# Mutating an antibody against a DUF5615 family PIN-like protein

A leucine on one of the target's helices lay against both chains of the starting antibody, with a glutamate-bearing loop and arginine-rich strands nearby. The target was a DUF5615 family PIN-like protein from Pseudomonadota, possibly just one domain of it. Every structure and outcome here came from computer prediction, and none was measured.

Target: MKPPLLVNENFPAPALKRLRAAGFDVVAVTENMPGASDRVVLERARELGRWLVTFDRDYGELVFLHELQPPPAIVFIRQAPVPPDAPAEWLTSLLSDPALQAGYFITLGSKTIRRRALPQVA

Starting antibody Fv: VH: EVQLQQSGAEIVRSGASVKLSCAASGFDVTENVMHWVKQRPEQGLEWIGWIFDLIDKTAYAPKFQGKATMTADTSSNTAYLQLSRLTSEDTAVYFCNGAQIDPSGALMRYWGQGTTLTVSS VL: DVLMTQTPLSLPVSLGDQASISCRSSQSLLNSYGITLLEWYLQKPGQSPKLLIYKVSNRASGVPDRFSGSGSGTDFTLKISRVEAEDLGVYYCFQSSSSSFTFGGGTKLEIK

Here is the predicted structure of the unmutated complex.
């Protein structure tokens, strides 16, 4: 599947380029809202209906402890982006899974993929 | 149903370390926020910290930094609290608490039964 | 650290009375995300604490509607409209709006 993505500020430019070349619709914080706080990034991803992709663990804290309204999904990458374009491969592989659906906080590690349902706030 | 089963009472010498456990069923300790709370005899509740293994993050109250270390183990579905350099001030009941926000947005909190730690001189 | 001050320390009541417990924080509990994370707990002797109220005014699952929470900023109140024997124990407020979470000192609800 190819959901619309929002990638956080420290997402590597080579990976962003590779994702776009693969046909993903990607909004980048570095291009559209540089320096935005985590709250603003989270709210924007929700407003735009985009899956948030980040290396920052603080987004999990925001939605699970601080109860901010989540975007359709959050992908938390727990691997160093080496080489810099590797996250494009990781995301392409993750998103090719036909069982994957919106509504999850996804931890994408080097050996494991973990999922937890995002809270709904009515 | 969710249950948090804590390890049995401990008597430990001053200056030693101890590791308390909180084993879960019906609840994944690595996918949910786990809290630890201290209650000294006939006193109130003190928050020690939380661990959220899913995001690889912990937070500690300032007075427990350097005293407490929280860990979680996926294979045993168990959260741990290690206390170092024990003194009589560490004599207390220690509770674990698991927190979830359900699909409707309601907060759920599940408590262990508590572990009594007695620090002897 | 956010200091949480509860009053009174002890609240003697007759069954059927209304009870009111105050919690005051040393700084606003409205966090930078626009959310107030203030909870109320009841602890009965020999038991673990039990969540009553979260986010100031939301009752936890299975909590009777005679319990209500209110307040904002630094001042919060738990009310019990008609005290029953099962309501006796120690009540704690708890904040998780700051980086270090804190409990109030407790209020013992007891029969006069």
């Amino acid at each position: 599947m190819k959901p619309p993505l929002l990638v956080n500020e420290n997402f590597p430019a080579p990976a962003l380029k590779r994702l776009r070349a693969a046909g993903f619709d990607v909004v980048a914080v570095t291009e559209n809202m540089p320096g935005a706080s985590d709250r603003v990034v989270l709210e924007r991803a929700r407003e735009l209906g985009r899956w948030l992709v980040t290396f920052d663990r603080d987004y999990g804290e925001l939605v699970f402890l601080h109860e901010l309204q989540p975007p359709p999904a959050i992908v938390f990458i727990r691997q160093a982006p080496v080489p810099p374009d590797a996250p494009a491969e990781w995301l392409t592989s993750l998103l090719s899974d036909p069982a994957l659906q919106a509504g999850y906080f996804i931890t994408l590690g080097s050996k494991t993929i973990r999922r937890r349902a995002l809270p709904q706030v009515a | 149903e969710v249950q948090l089963q804590q390890s049995g009472a401990e008597i430990v010498r001053s200056g030693a370390s101890v590791k308390l456990s909180c084993a879960a069923s019906g609840f994944d300790v690595t996918e949910n926020v786990m809290h630890w709370v201290k209650q000294r005899p006939e006193q109130g509740l003190e928050w020690i910290g939380w661990i959220f293994d899913l995001i690889d993050k912990t937070a500690y109250a300032p007075k427990f930094q350097g005293k407490a270390t929280m860990t979680a183990d996926t294979s045993s579905n168990t959260a741990y609290l290690q206390l170092s350099r024990l003194t009589s001030e560490d004599t207390a009941v220690y509770f674990c608490n698991g927190a979830q926000i359900d699909p409707s947005g309601a907060l759920m909190r599940y408590w262990g039964q508590g572990t009594t730690l007695t620090v002897s001189s | 650290d956010v200091l949480m001050t509860q009053t009174p320390l002890s609240l003697p009541v007759s069954l059927g009375d209304q009870a009111s417990i105050s919690c005051r924080s040393s700084q606003s509990l409205l966090n930078s995300y626009g959310i107030t994370l203030l909870e109320w707990y009841l602890q009965k002797p020999g038991q673990s604490p039990k969540l009553l109220i979260y986010k100031v005014s939301n009752r936890a699952s299975g909590v009777p509607d005679r319990f209500s929470g209110s307040g904002s900023g630094t001042d919060f109140t738990l009310k019990i409209s008609r005290v029953e024997a099962e309501d006796l124990g120690v009540y704690y407020c708890f904040q998780s709006s700051s980086s270090s979470f804190t409990f109030g000192g407790g209020t013992k609800l007891e029969i006069k």

H: and L: mark heavy- and light-chain residues, and unprefixed residues belong to the target. Numbering runs sequentially along each chain. Each trial was compared with the baseline, the best design up to that point.

## H:Thr30→Asn

H:Thr30, in CDR-H1, hydrogen-bonded to Arg114 through both backbone and side chain. With asparagine, the modelled interaction got weaker. No reliable pose emerged, so a poor fit of the larger amide is only a guess.

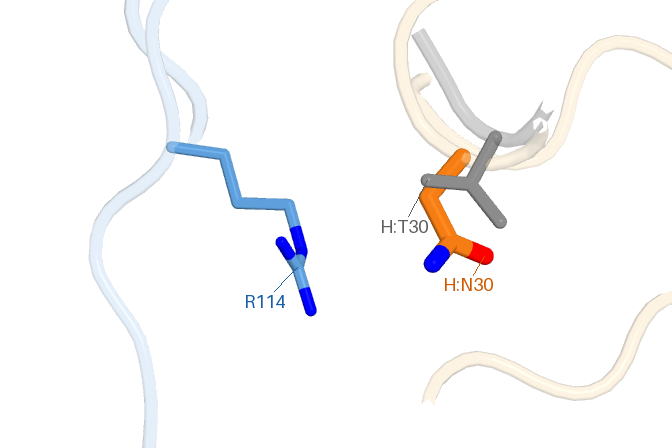
H:Thr30→Asn beside Arg114, with the old side chain gray, the new one orange and target residues blue. Dashes in these pictures mark polar contacts in a single prediction; the discussion ignores those that don't recur across predictions.

## H:Phe52→Asn

H:Phe52, in CDR-H2, rested against Phe64 and Leu65. The mutation was predicted to diminish binding sharply, and the complex became uncertain. A small polar amide probably could not replace an aromatic ring on this hydrophobic patch.

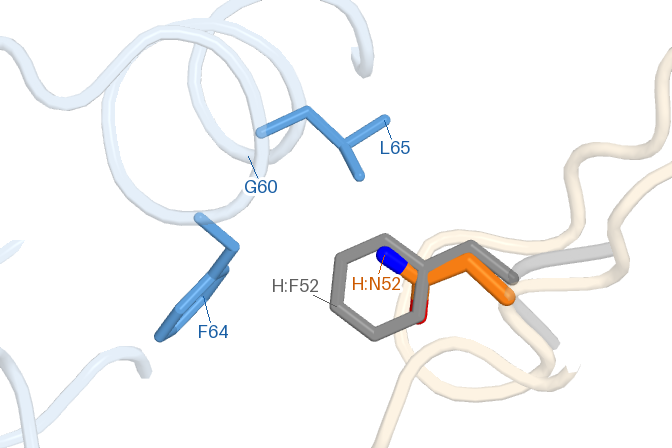
H:Phe52→Asn with Gly60, Phe64 and Leu65.

## H:Glu31→Pro + L:Lys55→Trp

The backbone of H:Glu31 hydrogen-bonded to Arg116, while L:Lys55, in CDR-L2, formed a salt bridge with Glu67. The pair came out far behind in the prediction, without a dependable pose. Proline constrains the backbone and tryptophan cannot form a salt bridge, so either could have been responsible.

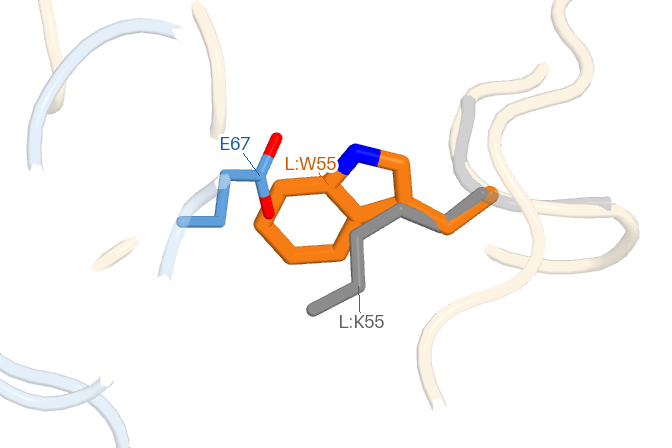
L:Lys55→Trp near Glu67, with the variant laid onto the earlier pose.

## H:Asp53→Glu + H:Pro103→Gly

H:Asp53 made a salt bridge with Arg114 and a backbone hydrogen bond to Arg78. H:Pro103, in CDR-H3, grazed Gln120. The modelled interaction got much weaker, and its geometry was unresolved. Glutamate may have overshot its partner, or glycine may have loosened the loop.

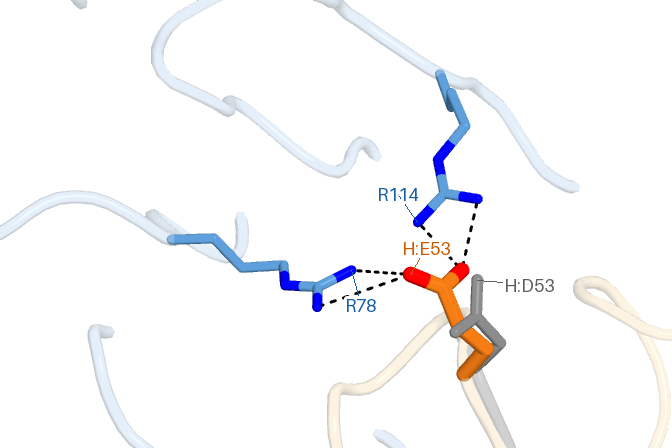
H:Asp53→Glu with Arg78 and Arg114.

## H:Leu54→Ala + H:Ile55→Val

H:Leu54 lay against Phe105, Arg114 and Arg116, its backbone bonded to Thr107. H:Ile55 nestled among Arg57, Gly60, Glu61, Phe76 and Phe105. Shortening both was predicted to diminish binding greatly. No trustworthy pose remained, plausibly because the smaller side chains underfilled the space between helix and strands.

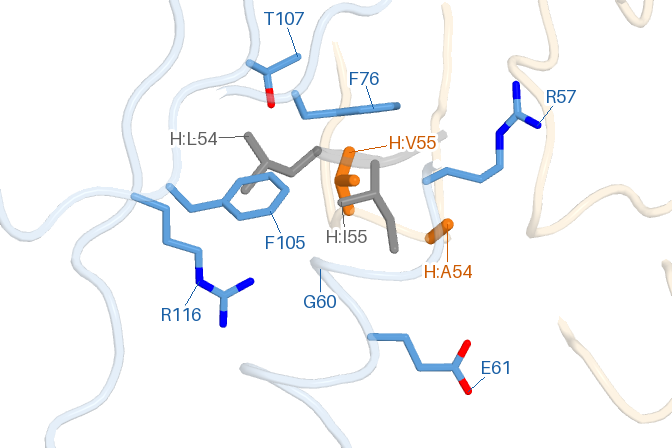
H:Leu54→Ala and H:Ile55→Val amid Arg57, Phe76, Phe105 and Arg116.

## H:Asp102→Ala + H:Ser104→Ile

Both original CDR-H3 residues only brushed Gln120. This variant finished about level in the prediction and was not kept. H:Ile104 reached Leu65, while H:Ala102 made no lasting contact. CDR-H2 gained some packing and lost some, so the changes may have cancelled.

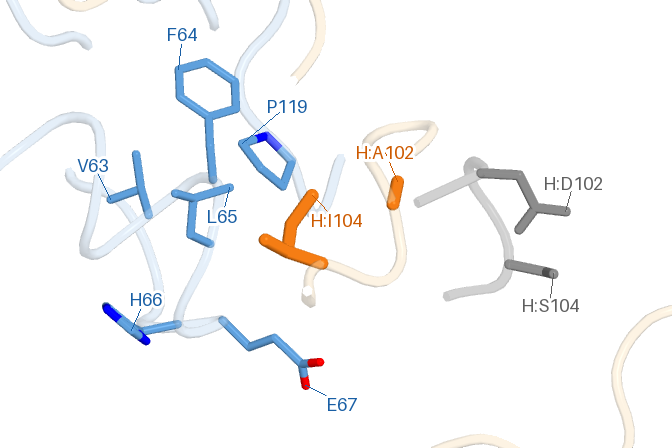
H:Asp102→Ala and H:Ser104→Ile near Leu65 and Pro119, with the old binder laid onto the new pose.

## H:Asn32→Val + L:Leu37→Ile

H:Asn32 hydrogen-bonded to Arg116, and L:Leu37, in CDR-L1, skimmed Leu65, His66 and Glu67. The variant fell behind in the prediction and could not be placed with confidence. Valine's side chain cannot hydrogen-bond, a possible cause, though the light-chain mutation may have contributed.

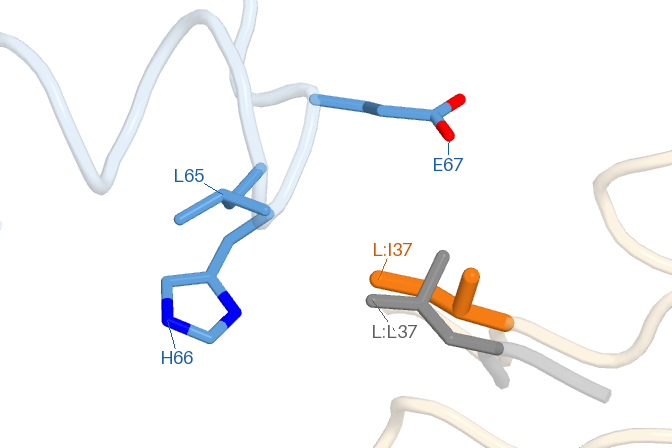
L:Leu37→Ile beside Leu65, His66 and Glu67.

## H:Thr30→Ala

This mutation removed the threonine hydroxyl that bonded to Arg114. The modelled interaction was essentially unchanged, and the baseline stayed. Alanine hardly reached Arg114, and H:Leu54 also lost its packing there. The threonine's hydrogen bonds thus seemed dispensable, suggesting that asparagine had introduced a problem of its own.

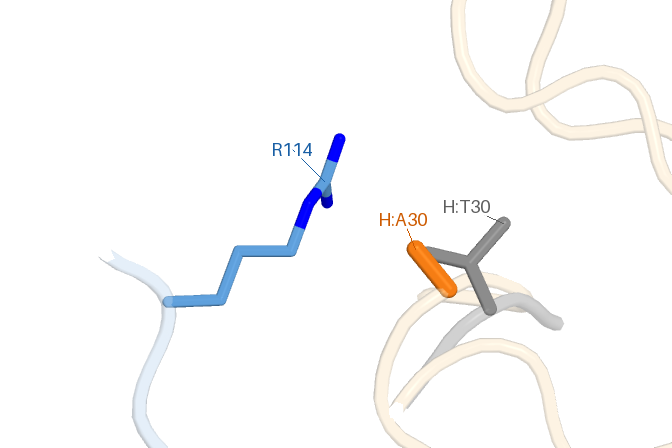
H:Thr30→Ala beside Arg114.

## H:Ala99→Lys + H:Asp102→Thr

In CDR-H3, H:Ala99 had only marginal contact with Arg116, as did H:Asp102 with Gln120. Together the mutations were predicted to boost binding, and they entered the baseline. H:Lys99 formed a salt bridge with Glu67 and a hydrogen bond to the Leu65 backbone. H:Thr102 stayed peripheral, and H:Ile55 lost its packing on Arg57. Lysine's long, positive side chain offers the likeliest explanation, although it was not tested alone.

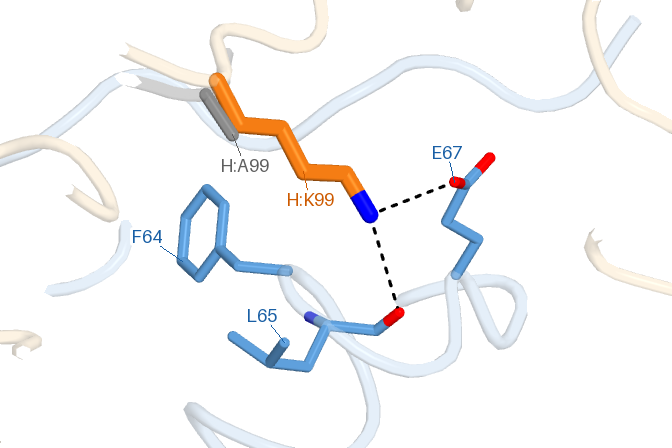
H:Ala99→Lys with Phe64, Leu65 and Glu67.

## L:Phe101→Leu

L:Phe101, in CDR-L3, leaned on Leu65. Leucine left predicted binding about the same and was not adopted. It made no steady contact, and H:Val33 also slipped off Leu65. A new backbone hydrogen bond from L:Ser32 to Arg39, with restored H:Ile55 packing on Arg57, may have compensated.

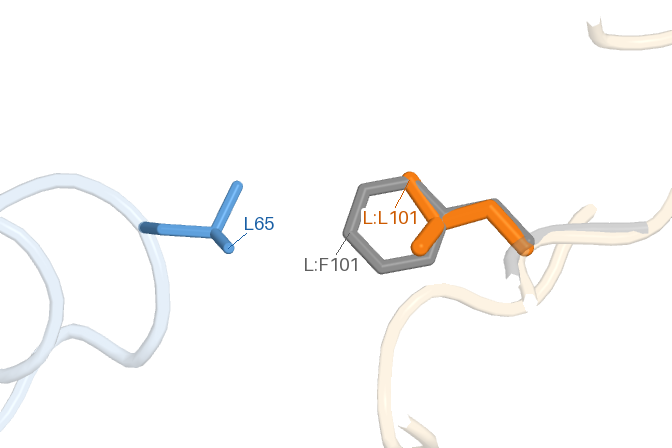
L:Phe101→Leu near Leu65.

## H:Lys57→Asn

H:Lys57, in CDR-H2, lay along Arg57 and Glu61 and formed salt bridges with Asp58 and Glu61. Asparagine came out behind in the prediction. It still touched Arg57 and hydrogen-bonded to Glu61, but the salt bridges vanished, as did the one between H:Asp56 and Arg57. This acidic stretch of helix apparently preferred a positive partner.

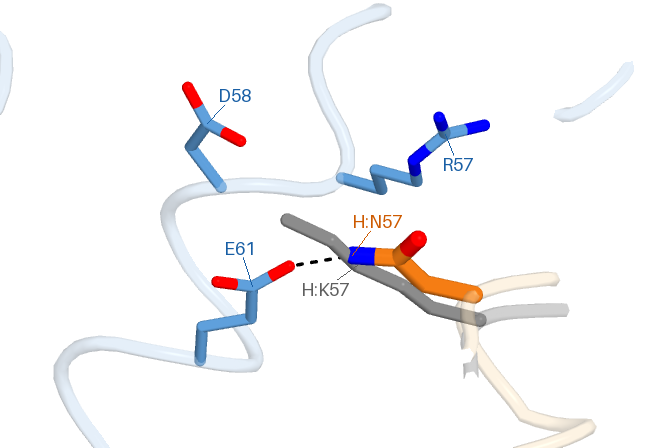
H:Lys57→Asn with Arg57, Asp58 and Glu61.

## H:Leu54→Ile + L:Ile35→Phe

H:Leu54 sat against Phe105, Arg114 and Arg116, and L:Ile35, in CDR-L1, against Leu68. The modelled interaction became far weaker, with no convincing pose. Both replacements were hydrophobic, so shape was the likely trouble, whether from shifted branching or a bulky ring.

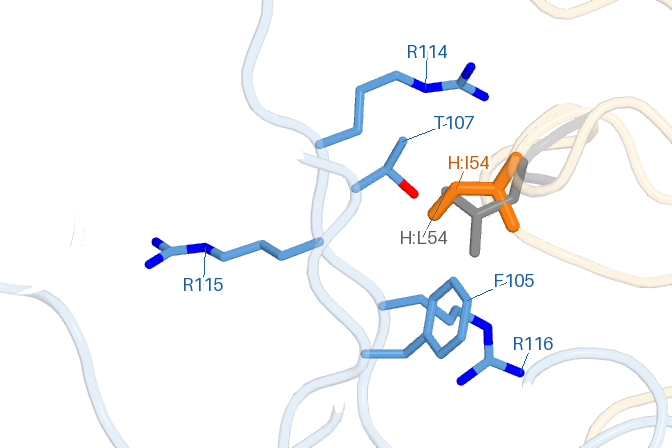
H:Leu54→Ile among Phe105, Thr107, Arg114 and Arg116.

## H:Glu31→Leu

H:Glu31 held Arg116 through a backbone hydrogen bond. With leucine the modelled interaction got stronger, and the mutation was carried forward. The same bond persisted and no new contact appeared, so the contacts did not explain the gain.

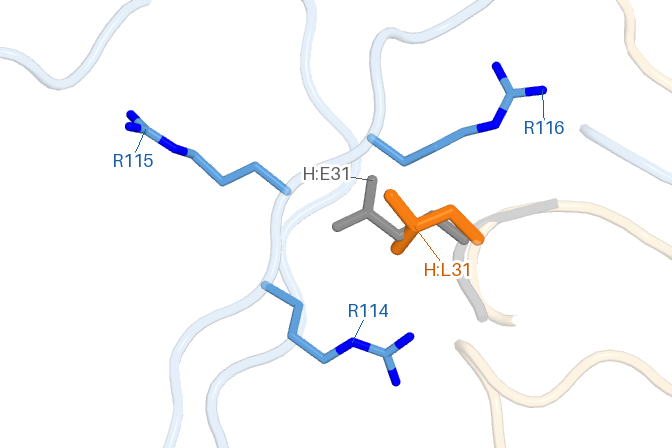
H:Glu31→Leu beside Arg114, Arg115 and Arg116.

## H:Leu31→Pro + L:Ile35→Leu

H:Leu31 now supplied the backbone bond to Arg116, while L:Ile35 still touched Leu68. These mutations were predicted to diminish binding severely, and no pose was credible. Both variants with proline here had fared very poorly, hinting at backbone distortion, but each carried another mutation.

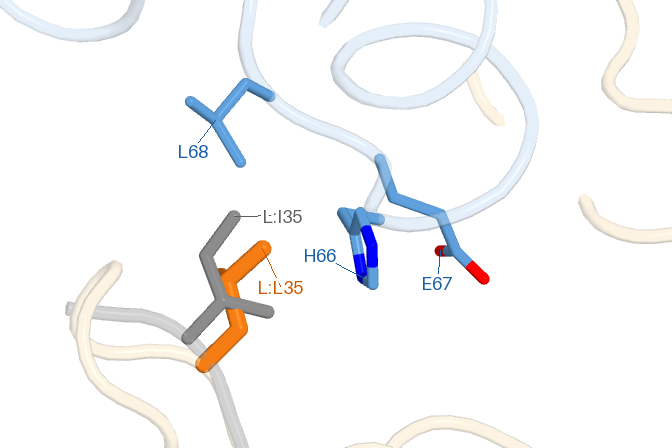
L:Ile35→Leu near His66, Glu67 and Leu68.

## H:Asn32→His + H:Leu54→Ile

H:Asn32 hydrogen-bonded to Arg116, which H:Leu54 touched along with Phe105 and Arg114. The pair came out behind in the prediction. Histidine merely rested on Arg116, isoleucine contacted Phe105 and Thr107 but neither arginine, and H:Thr30 lost its backbone bond to Arg114. A looser hold on this strand probably accounted for the decline.

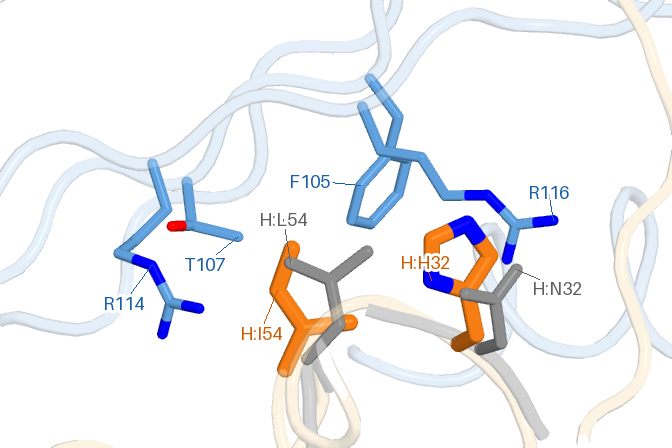
H:Asn32→His and H:Leu54→Ile with Phe105, Thr107, Arg114 and Arg116.

## H:Leu31→Val + L:Ile35→Leu

The original residues again provided the backbone bond to Arg116 and the contact with Leu68. The modelled interaction got weaker. Valine kept the bond and added packing on Arg116, but H:Leu54 lost contact with that arginine, and L:Leu35 traded Leu68 for Glu67. Either shift could have been costly. The decline was milder than with proline beside the same L:Leu35, strengthening the case against proline.

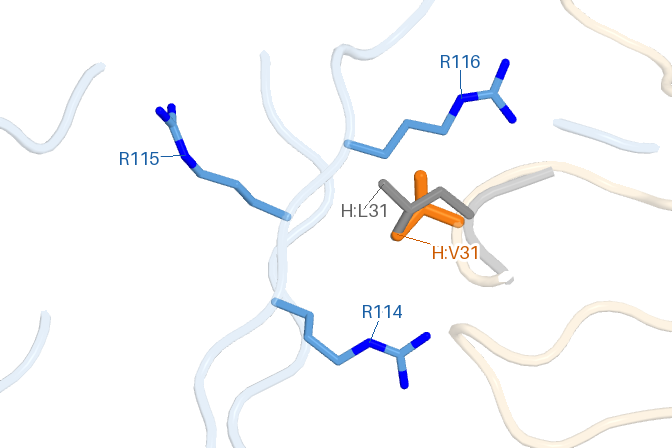
H:Leu31→Val beside Arg114, Arg115 and Arg116.

## H:His35→Trp + H:Ile101→Leu

H:His35, in CDR-H1, scarcely reached Leu65, while H:Ile101, in CDR-H3, lay against Phe64, Glu67 and Pro119. This variant came out ahead in the prediction and became the baseline. H:Leu101 kept that packing and added a backbone hydrogen bond to Arg116, and H:Lys99 gained a bond to the Phe64 backbone. CDR-H3 may have seated better, though H:Trp35, with no steady target contact, could have helped indirectly.

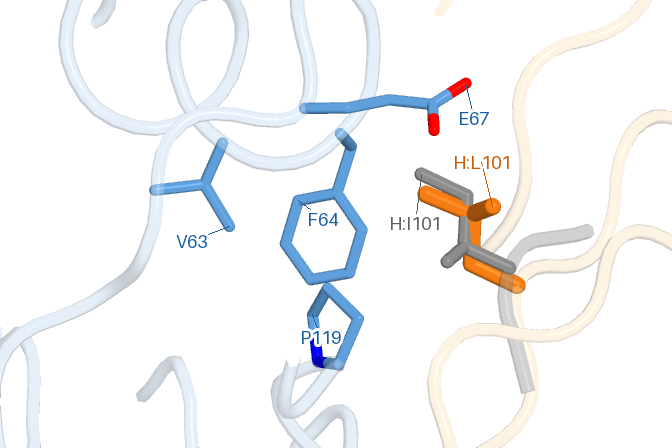
H:Ile101→Leu with Val63, Phe64, Glu67 and Pro119.

## What this target wants from a binder

The best design combined H:Glu31→Leu + H:His35→Trp + H:Ala99→Lys + H:Ile101→Leu + H:Asp102→Thr. It came out far ahead of the start in the prediction, with a confidently modelled interface.

Final antibody Fv: VH: EVQLQQSGAEIVRSGASVKLSCAASGFDVTLNVMWWVKQRPEQGLEWIGWIFDLIDKTAYAPKFQGKATMTADTSSNTAYLQLSRLTSEDTAVYFCNGKQLTPSGALMRYWGQGTTLTVSS VL: DVLMTQTPLSLPVSLGDQASISCRSSQSLLNSYGITLLEWYLQKPGQSPKLLIYKVSNRASGVPDRFSGSGSGTDFTLKISRVEAEDLGVYYCFQSSSSSFTFGGGTKLEIK

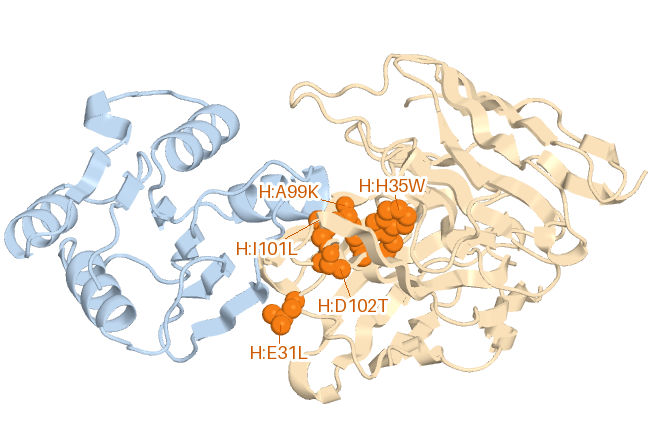
The final complex, with the target pale blue, the binder pale orange and the mutated side chains as orange spheres.

The predictions favored well-fitted hydrophobic side chains at the center: H:Phe52 on Phe64, H:Leu54 and H:Ile55 around Phe105, and H:Leu101 against Phe64 and Pro119. L:Ile35 covered Leu68, and the unvaried H:Trp50 and L:Tyr33 added aromatic packing.

Around that core, they favored positive charge facing the acidic residues, with H:Lys57 at Asp58 and Glu61, and H:Lys99 and L:Lys55 at Glu67. The strand arginines were met by H:Asp53 at Arg114 and by H:Asn32 and the backbones of H:Leu31 and H:Leu101 at Arg116. Alanine at H:30 and leucine at L:101 were tolerated.

The clearest things to avoid, as modelled, were asparagine at H:30, H:52 or H:57 and proline at H:31. Variants that reshaped H:Asn32, H:Asp53, H:Leu54, H:Ile55 or L:Ile35, even conservatively, also fell behind, although those mutations were only tested in pairs.